# Side-chain replacements in an antibody Fv against RsfS

The target was ribosomal silencing factor RsfS from Bacteroidales.

Target sequence: MVVKKIENKLSQIMVEIAIKGMQDKKAKDITTIDLRNVEGSLFDYYVICTGNSPSHVDTISEAVDLEIKKSTGINPKKVEGLQNCQWVLLDYFDVIVHVMLEETRDFYKIEQMWKDAPQKHLENIE

Starting Fv, with each chain numbered sequentially: VH: DVQLQESGPSLVKPSQTLSLTCSVTGDSITLGFWSWIRKFPGNRLEYMGYVAIGGLAGYNPSLKSRISITRDTSKNQYYLDLNSVTTEDTATYYCANLKKNYWGQGTLVTVSA VL: DIVLTQSPATLSVTPGNSVSLSCRASQSVGSDLHWYQQKSHESPRLLIKAASTRLSGIPSRFSGSGSGTDFTLSINSVETEDFGMYFCQQSYPFPYTFGGGTKLEIK

Computed backbone of the complex, before any changes:
Amino acid sequence: MVVKKIENKLSQIMVEIAIKGMQDKKAKDITTIDLRNVEGSLFDYYVICTGNSPSHVDTISEAVDLEIKKSTGINPKKVEGLQNCQWVLLDYFDVIVHVMLEETRDFYKIEQMWKDAPQKHLENIE
Amino acid sequence: DVQLQESGPSLVKPSQTLSLTCSVTGDSITLGFWSWIRKFPGNRLEYMGYVAIGGLAGYNPSLKSRISITRDTSKNQYYLDLNSVTTEDTATYYCANLKKNYWGQGTLVTVSA
Amino acid sequence: DIVLTQSPATLSVTPGNSVSLSCRASQSVGSDLHWYQQKSHESPRLLIKAASTRLSGIPSRFSGSGSGTDFTLSINSVETEDFGMYFCQQSYPFPYTFGGGTKLEIK
């Protein structure tokens, strides 16, 4: 009970910190997907956002990494996609961060795959 | 040209694990959703699951306790493991990337004592 | 899971005539419905994506229509190479599902 409550709170906090990093670098279309009630899921959340260019995707990815490190001391278990920045994944164990080019996100449509899980779509920051 | 090629045993005994390899040439498996799909006798198709960036996988709930889909990006291959097979798992198995319209030739796997 | 129901199960046609194949979804899939042809001993061949977009290289006699729950694949003036199985497939949401298929055969 107590251990599970602590783990749930940490993943929710990590989602908020990832969103802050994304917003600080003006990522667009920030979306969270709550996977906690999806049968067989090993993850609590996806956090997805859009960058305008490969360099913007790289910048957002760095900001998320730095913000989480600063706030929690946690490094990602795995980072993929930095070579071309079409789709960067940062794996924070229970929270998976996706930073994608708009055309890559539109092509793969990962939030449609999980439409039956609760989703939050944040307003873009100007 | 992109080519997907299934390989593995054509005959598996009940209760064993069915293991298949998809070898991909002409494109990298790093991006996208790399899938396994099977066709049963009688022409019924079933989407089994995928592996994607970071090794993230998604499985058809009908198979979730028996299926594992993994990848090796250094070999540009991805894999199917289906545990505890029965004769009902006899099918032609395809590797595929539906978004990019890539399909392998398919490999018939028979589950028989 | 979304059930895709294809009808008829078998369709016999004389070459030169036109046919329509139906696919009905148990709930809305928007336009995320795709049509495949599969001939004996071949891999599925994508004909129509997103309900109505014909792929490059697919003859213009093939067309798709519909949205939501009701979809149609039309073949105008069937040719002998068109005989085989036809499947619909949805990609909204996971898991993706296929219809039971329609067999198009010579009358």

None of these antibodies was made or assayed, and every structure and binding effect described here is a computed prediction.

## Light-chain P93S

Light-chain P93, in CDR-L3, only grazed target M113 and D116 and was replaced with serine. Predicted affinity was essentially unchanged, so the starting design remained the template. The serine hydrogen-bonded to target D116, light-chain S91 gained a backbone hydrogen bond to target Q112, and light-chain Y96 packed against target M113. These added contacts did not translate into a net benefit.

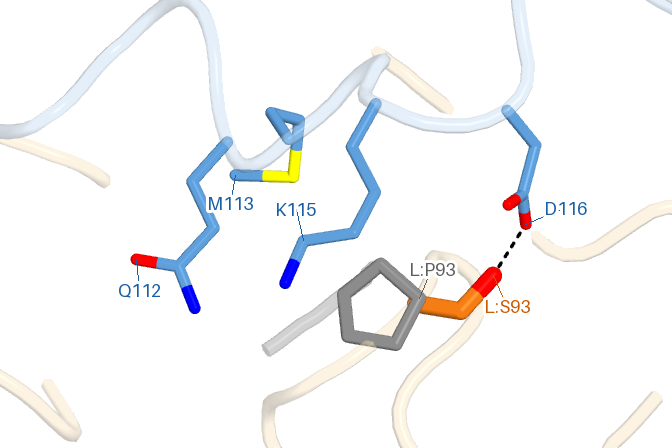
Light-chain P93S near target Q112, M113, K115 and D116, with the old side chain gray, the new one orange and target residues blue. Only one of the repeated predictions is pictured each time, with dashes for its possible hydrogen bonds; the text counts only contacts that most of the models share.

## Heavy-chain G54E and L56I

This mutant combined G54E and L56I in CDR-H2. Heavy-chain G54 had made a backbone hydrogen bond to target E80, while heavy-chain L56 lay against target F43, Y46, L89 and I96. Predicted affinity fell sharply, and the pair was discarded. No reliable binding pose emerged. Glutamate may have brought both bulk and a like charge next to target E80, although this mutant alone could not separate the two replacements.

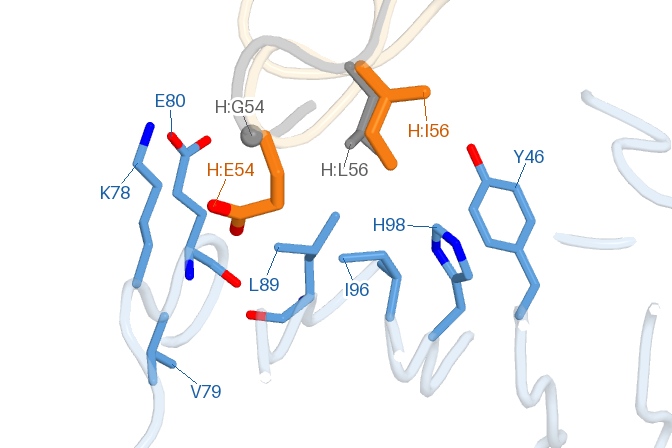
Heavy-chain G54E and L56I, laid onto the template's pose, near target Y46, K78, E80, L89 and I96.

## Heavy-chain L31S and light-chain F94A

Heavy-chain L31, which rested on target W87, became serine, and light-chain F94 became alanine. The phenylalanine had packed against target M113 and W114, with a hydrogen bond joining its backbone to that of M113. The mutant ranked far lower, and the template stood. Its placement on the target was uncertain. Both replacements removed hydrophobic surface, which probably mattered, but their separate costs were unknown.

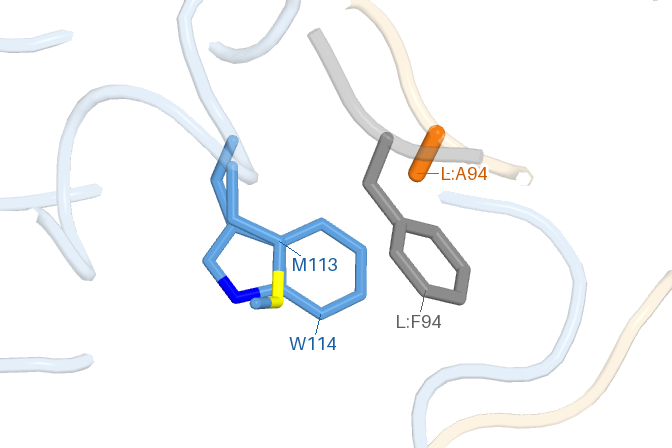
Light-chain F94A beside target M113 and W114.

## Heavy-chain G54W

Tryptophan alone replaced heavy-chain G54, whose backbone bonded to target E80. The replacement was computed to be strongly unfavorable and was dropped. The model found no convincing pose. Glycine lets a backbone approach a surface closely and adopt angles that strain other residues, and an indole ring could have interfered with either advantage.

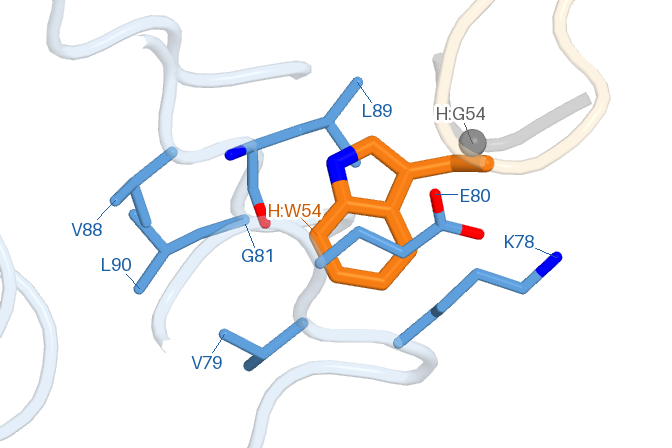
Heavy-chain G54W, laid onto the template's pose, near target K78, V79, E80, G81 and L89.

## Heavy-chain L56W and light-chain P93E

Tryptophan replaced heavy-chain L56 among target F43, Y46, L89 and I96, and glutamate replaced light-chain P93 at the fringe of target M113 and D116. Predicted affinity decreased steeply, and neither replacement was kept. With no dependable pose, the cause was open. Tryptophan might have overfilled the hydrophobic patch, glutamate might have repelled target D116, or both.

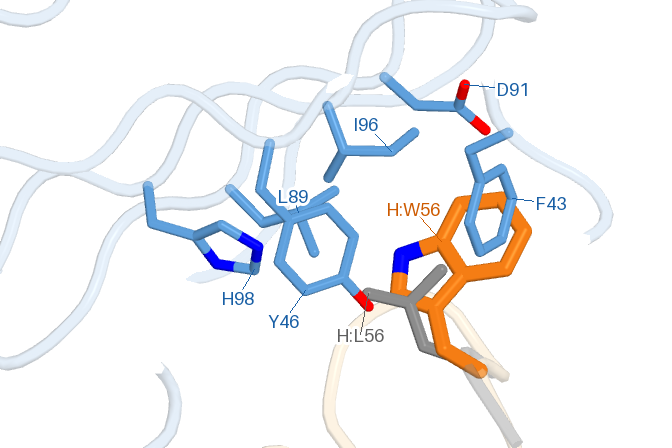
Heavy-chain L56W among target F43, Y46, L89, D91 and I96.

## Heavy-chain G54L and light-chain D32Q

Heavy-chain G54, the backbone partner of target E80, became leucine, while light-chain D32, in faint contact with target Q112, became glutamine. This mutant ranked much lower and was set aside. It could not be placed with confidence. Given the G54W result, the leucine was the likelier cause, though D32Q was never examined alone.

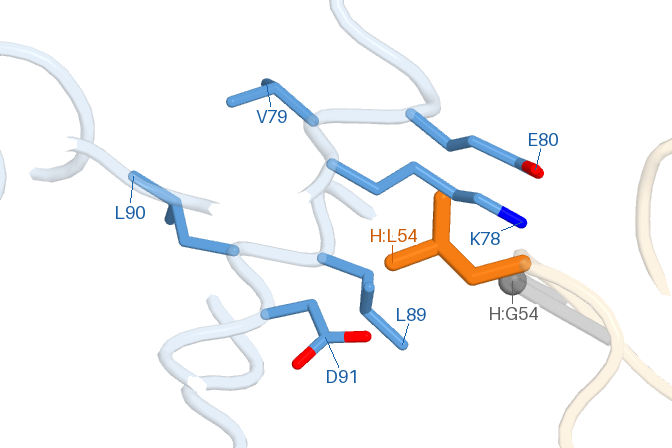
Heavy-chain G54L, laid onto the template's pose, near target K78, E80, L89 and D91.

## Light-chain P95L

Leucine replaced light-chain P95, a CDR-L3 residue with no consistent target contact. Predicted affinity rose, and this mutant became the template. The leucine made no lasting contact either, but neighboring light-chain Y96 now packed against target M113. Removing the proline may have let the loop settle differently. However, the same Y96 contact had appeared with P93S without benefit, so the contacts did not fully explain the gain.

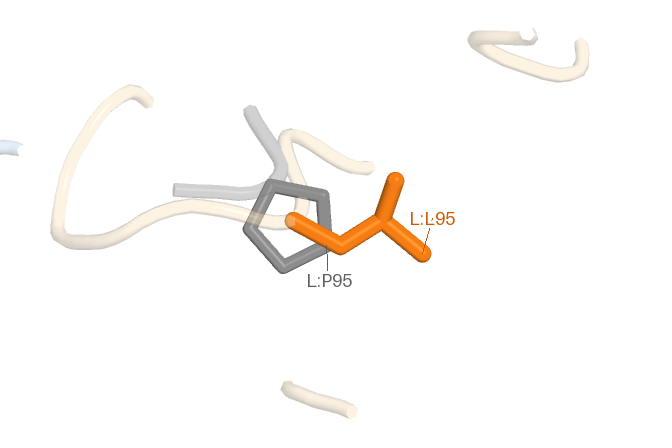
Light-chain P95L, with no target residue close enough to be drawn.

## Heavy-chain G54F

In the P95L template, the backbone of heavy-chain G54 hydrogen-bonded to target K78 and E80. Phenylalanine was substituted there. A large fall in predicted affinity followed, and glycine was retained. No credible pose was obtained. As with tryptophan, the ring probably did not fit where the loop ran so close to the target strand.

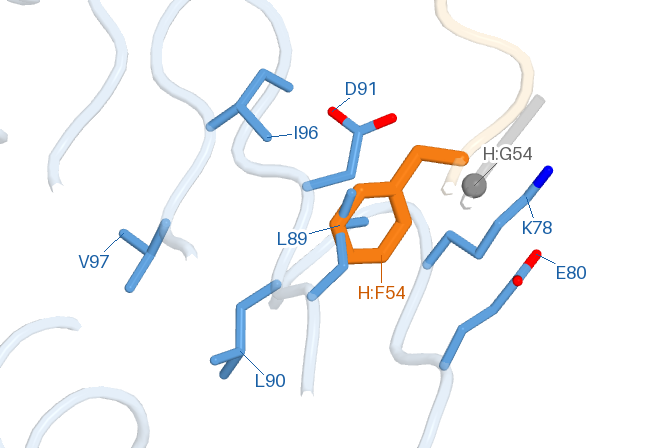
Heavy-chain G54F, laid onto the template's pose, near target K78, E80, L89, D91 and I96.

## Light-chain P93K

Lysine replaced light-chain P93, which in this template brushed target Q112, M113, K115 and D116. The replacement was computed to be favorable and joined P95L in the template. The lysine packed against target K115 and D116 and formed a salt bridge with D116, while heavy-chain K99 lost its packing against target Y108. Charge pairing and a longer reach plausibly offered more than the serine's hydrogen bond had, though serine was tried before P95L was present.

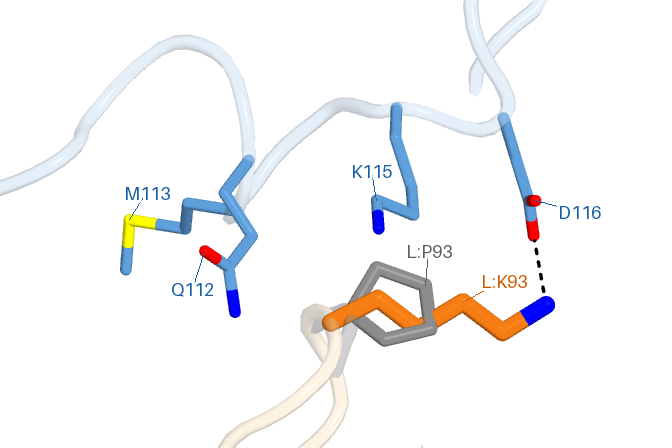
Light-chain P93K beside target Q112, M113, K115 and D116.

## Heavy-chain L56I and K99H

Isoleucine replaced heavy-chain L56, which contacted target F43, Y46, L89 and I96. Histidine replaced heavy-chain K99 in CDR-H3, which lay against target F107 and hydrogen-bonded to its backbone. Predicted affinity increased, and both replacements were carried forward.

The isoleucine kept target F43, L89 and I96 but no longer reached Y46. The histidine gave up the hydrogen bond and packed against both target F107 and Y108, while heavy-chain F33 lost contact with target I110. A flat imidazole ring may have suited those aromatic neighbors, but neither replacement could be credited alone. Since isoleucine was tolerated here, G54E looked the more probable cause of the earlier pair's decline.

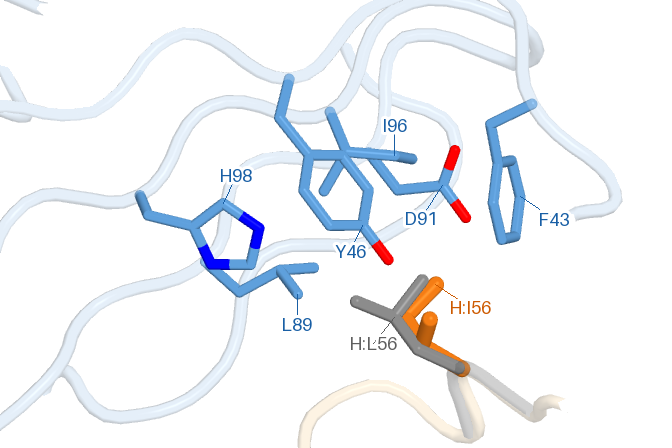
Heavy-chain L56I among target F43, Y46, L89, D91 and I96.

## Heavy-chain G54F in the updated template

Phenylalanine was again substituted for heavy-chain G54, whose backbone still bonded to target E80. The mutant ranked far below the template and was rejected. Once more there was no trustworthy pose, suggesting that the change to isoleucine at nearby position 56 had not made room for a ring.

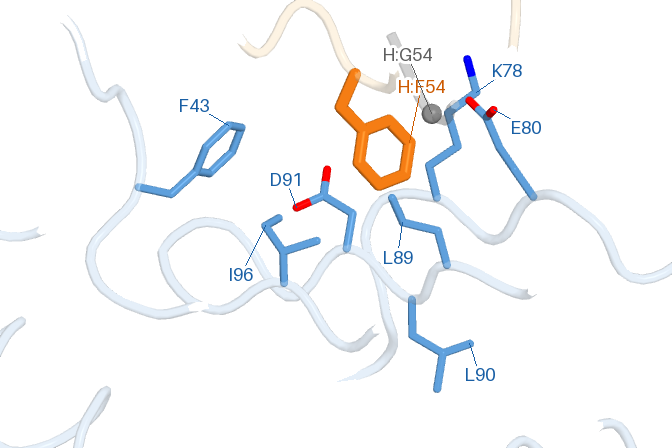
Heavy-chain G54F near target F43, K78, E80, L89, D91 and I96.

## Heavy-chain I53Y and K100L

Heavy-chain I53, packed against target E80, W87 and L89, became tyrosine, and heavy-chain K100, in contact with target F107, became leucine. Predicted affinity fell markedly, leaving the template unchanged.

The antibody shifted on the target. The tyrosine packed against target F43, L89 and D91 and hydrogen-bonded to D91, whereas the leucine found no stable partner. Heavy-chain L31 exchanged target Q86 for L89, heavy-chain F33 left target W87, and heavy-chain G54 lost its bond to target E80. The larger tyrosine may have displaced the loop, gaining contacts at the expense of more valuable ones, although K100L could also have contributed.

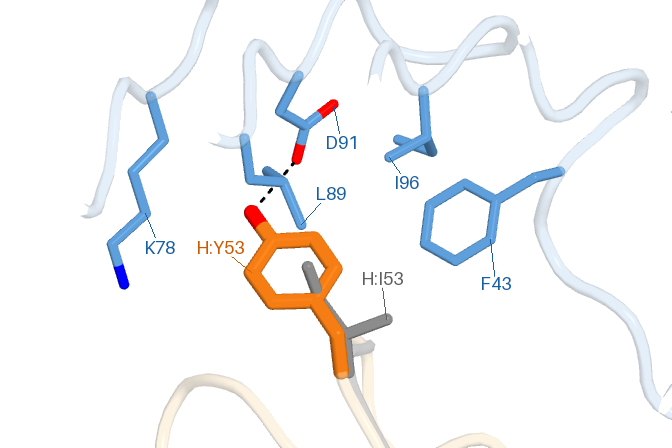
Heavy-chain I53Y, with the old binder laid onto the new pose, near target F43, K78, L89, D91 and I96.

## Heavy-chain Y50G

Glycine replaced heavy-chain Y50, whose side chain rested against target M113. This was computed to be highly unfavorable, and the tyrosine stayed. The mutant had no well-defined pose. Deleting the ring probably left a gap beside the methionine and may also have loosened the base of CDR-H2.

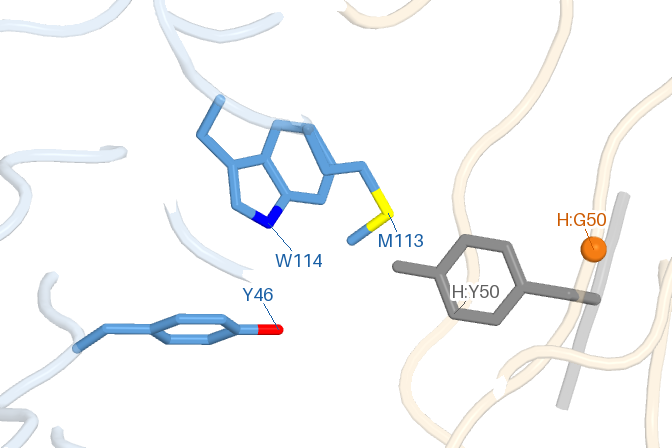
Heavy-chain Y50G near target Y46, M113 and W114.

## Heavy-chain T30V and F33N

In CDR-H1, valine replaced heavy-chain T30, which scarcely reached target E80, and asparagine replaced heavy-chain F33, which packed against target W87, Y108 and M113. Predicted affinity decreased greatly, and the pair was not adopted.

The valine remained just as peripheral, while the asparagine only skimmed target M113. Heavy-chain L31 gained target Y108 but lost Q86, heavy-chain H99 lost target Y108, and light-chain K93 no longer packed against target K115. Putting a small polar group in place of an aromatic ring among hydrophobic neighbors was the likelier cause, though it was not isolated.

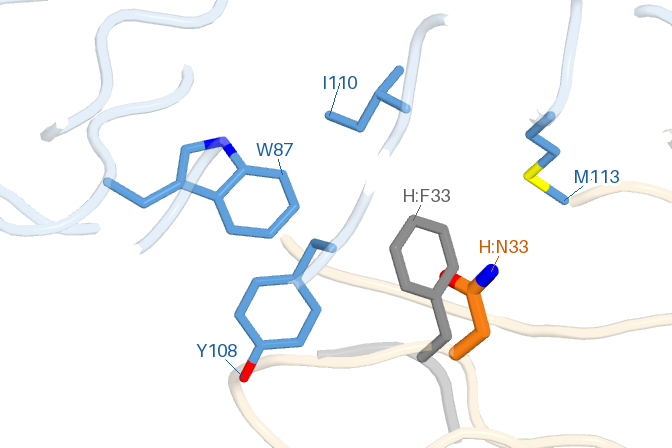
Heavy-chain F33N near target W87, Y108, I110 and M113.

## The resulting design

The best design carried heavy-chain L56I and K99H with light-chain P93K and P95L. It ranked far higher than the starting Fv, and its interface was predicted with confidence.

Final sequence: VH: DVQLQESGPSLVKPSQTLSLTCSVTGDSITLGFWSWIRKFPGNRLEYMGYVAIGGIAGYNPSLKSRISITRDTSKNQYYLDLNSVTTEDTATYYCANLHKNYWGQGTLVTVSA VL: DIVLTQSPATLSVTPGNSVSLSCRASQSVGSDLHWYQQKSHESPRLLIKAASTRLSGIPSRFSGSGSGTDFTLSINSVETEDFGMYFCQQSYKFLYTFGGGTKLEIK

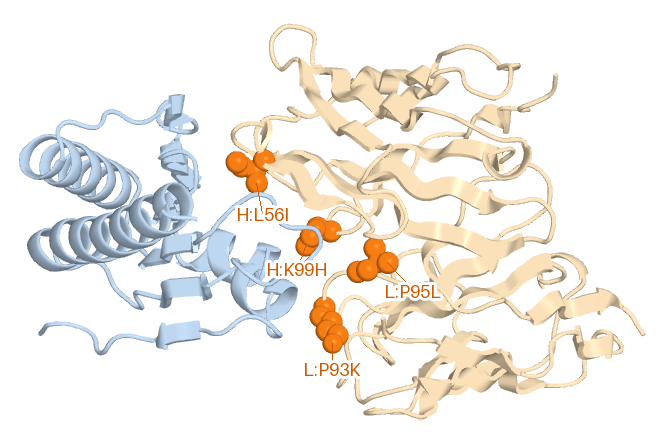
The final complex, with the target pale blue, the binder pale orange and the side chains that differ from the start as orange spheres.

## What the predictions favored against RsfS

The predictions favored aromatic side chains around target M113, supplied by heavy-chain F33 and Y50 and light-chain F94 and Y96. Heavy-chain F33 also reached target W87 and Y108, and light-chain F94 reached target W114. On the target's strands, they favored medium-sized aliphatic residues: heavy-chain L31 and I53 against target W87, and heavy-chain I56 against target F43, L89 and I96. Target F107 was covered by heavy-chain H99 and K100, with the histidine extending to target Y108.

Polar contacts completed the modelled interface. Target E80 paired with the backbone of heavy-chain G54 and formed a salt bridge with heavy-chain R71. Light-chain D32, S91 and Y92 hydrogen-bonded to target Q112. Beside target D116, the predictions favored a positive charge at light-chain 93, and they preferred leucine to proline at light-chain 95 despite its lack of direct contact.

The clearest things to avoid were a bulky side chain at heavy-chain 54, where every replacement tried came with a large predicted loss, and removal of the ring at heavy-chain 50. Paired replacements argued more tentatively against large aromatics at heavy-chain 53 or 56, an acid at light-chain 93, and smaller side chains at heavy-chain 31 or 33 or light-chain 94.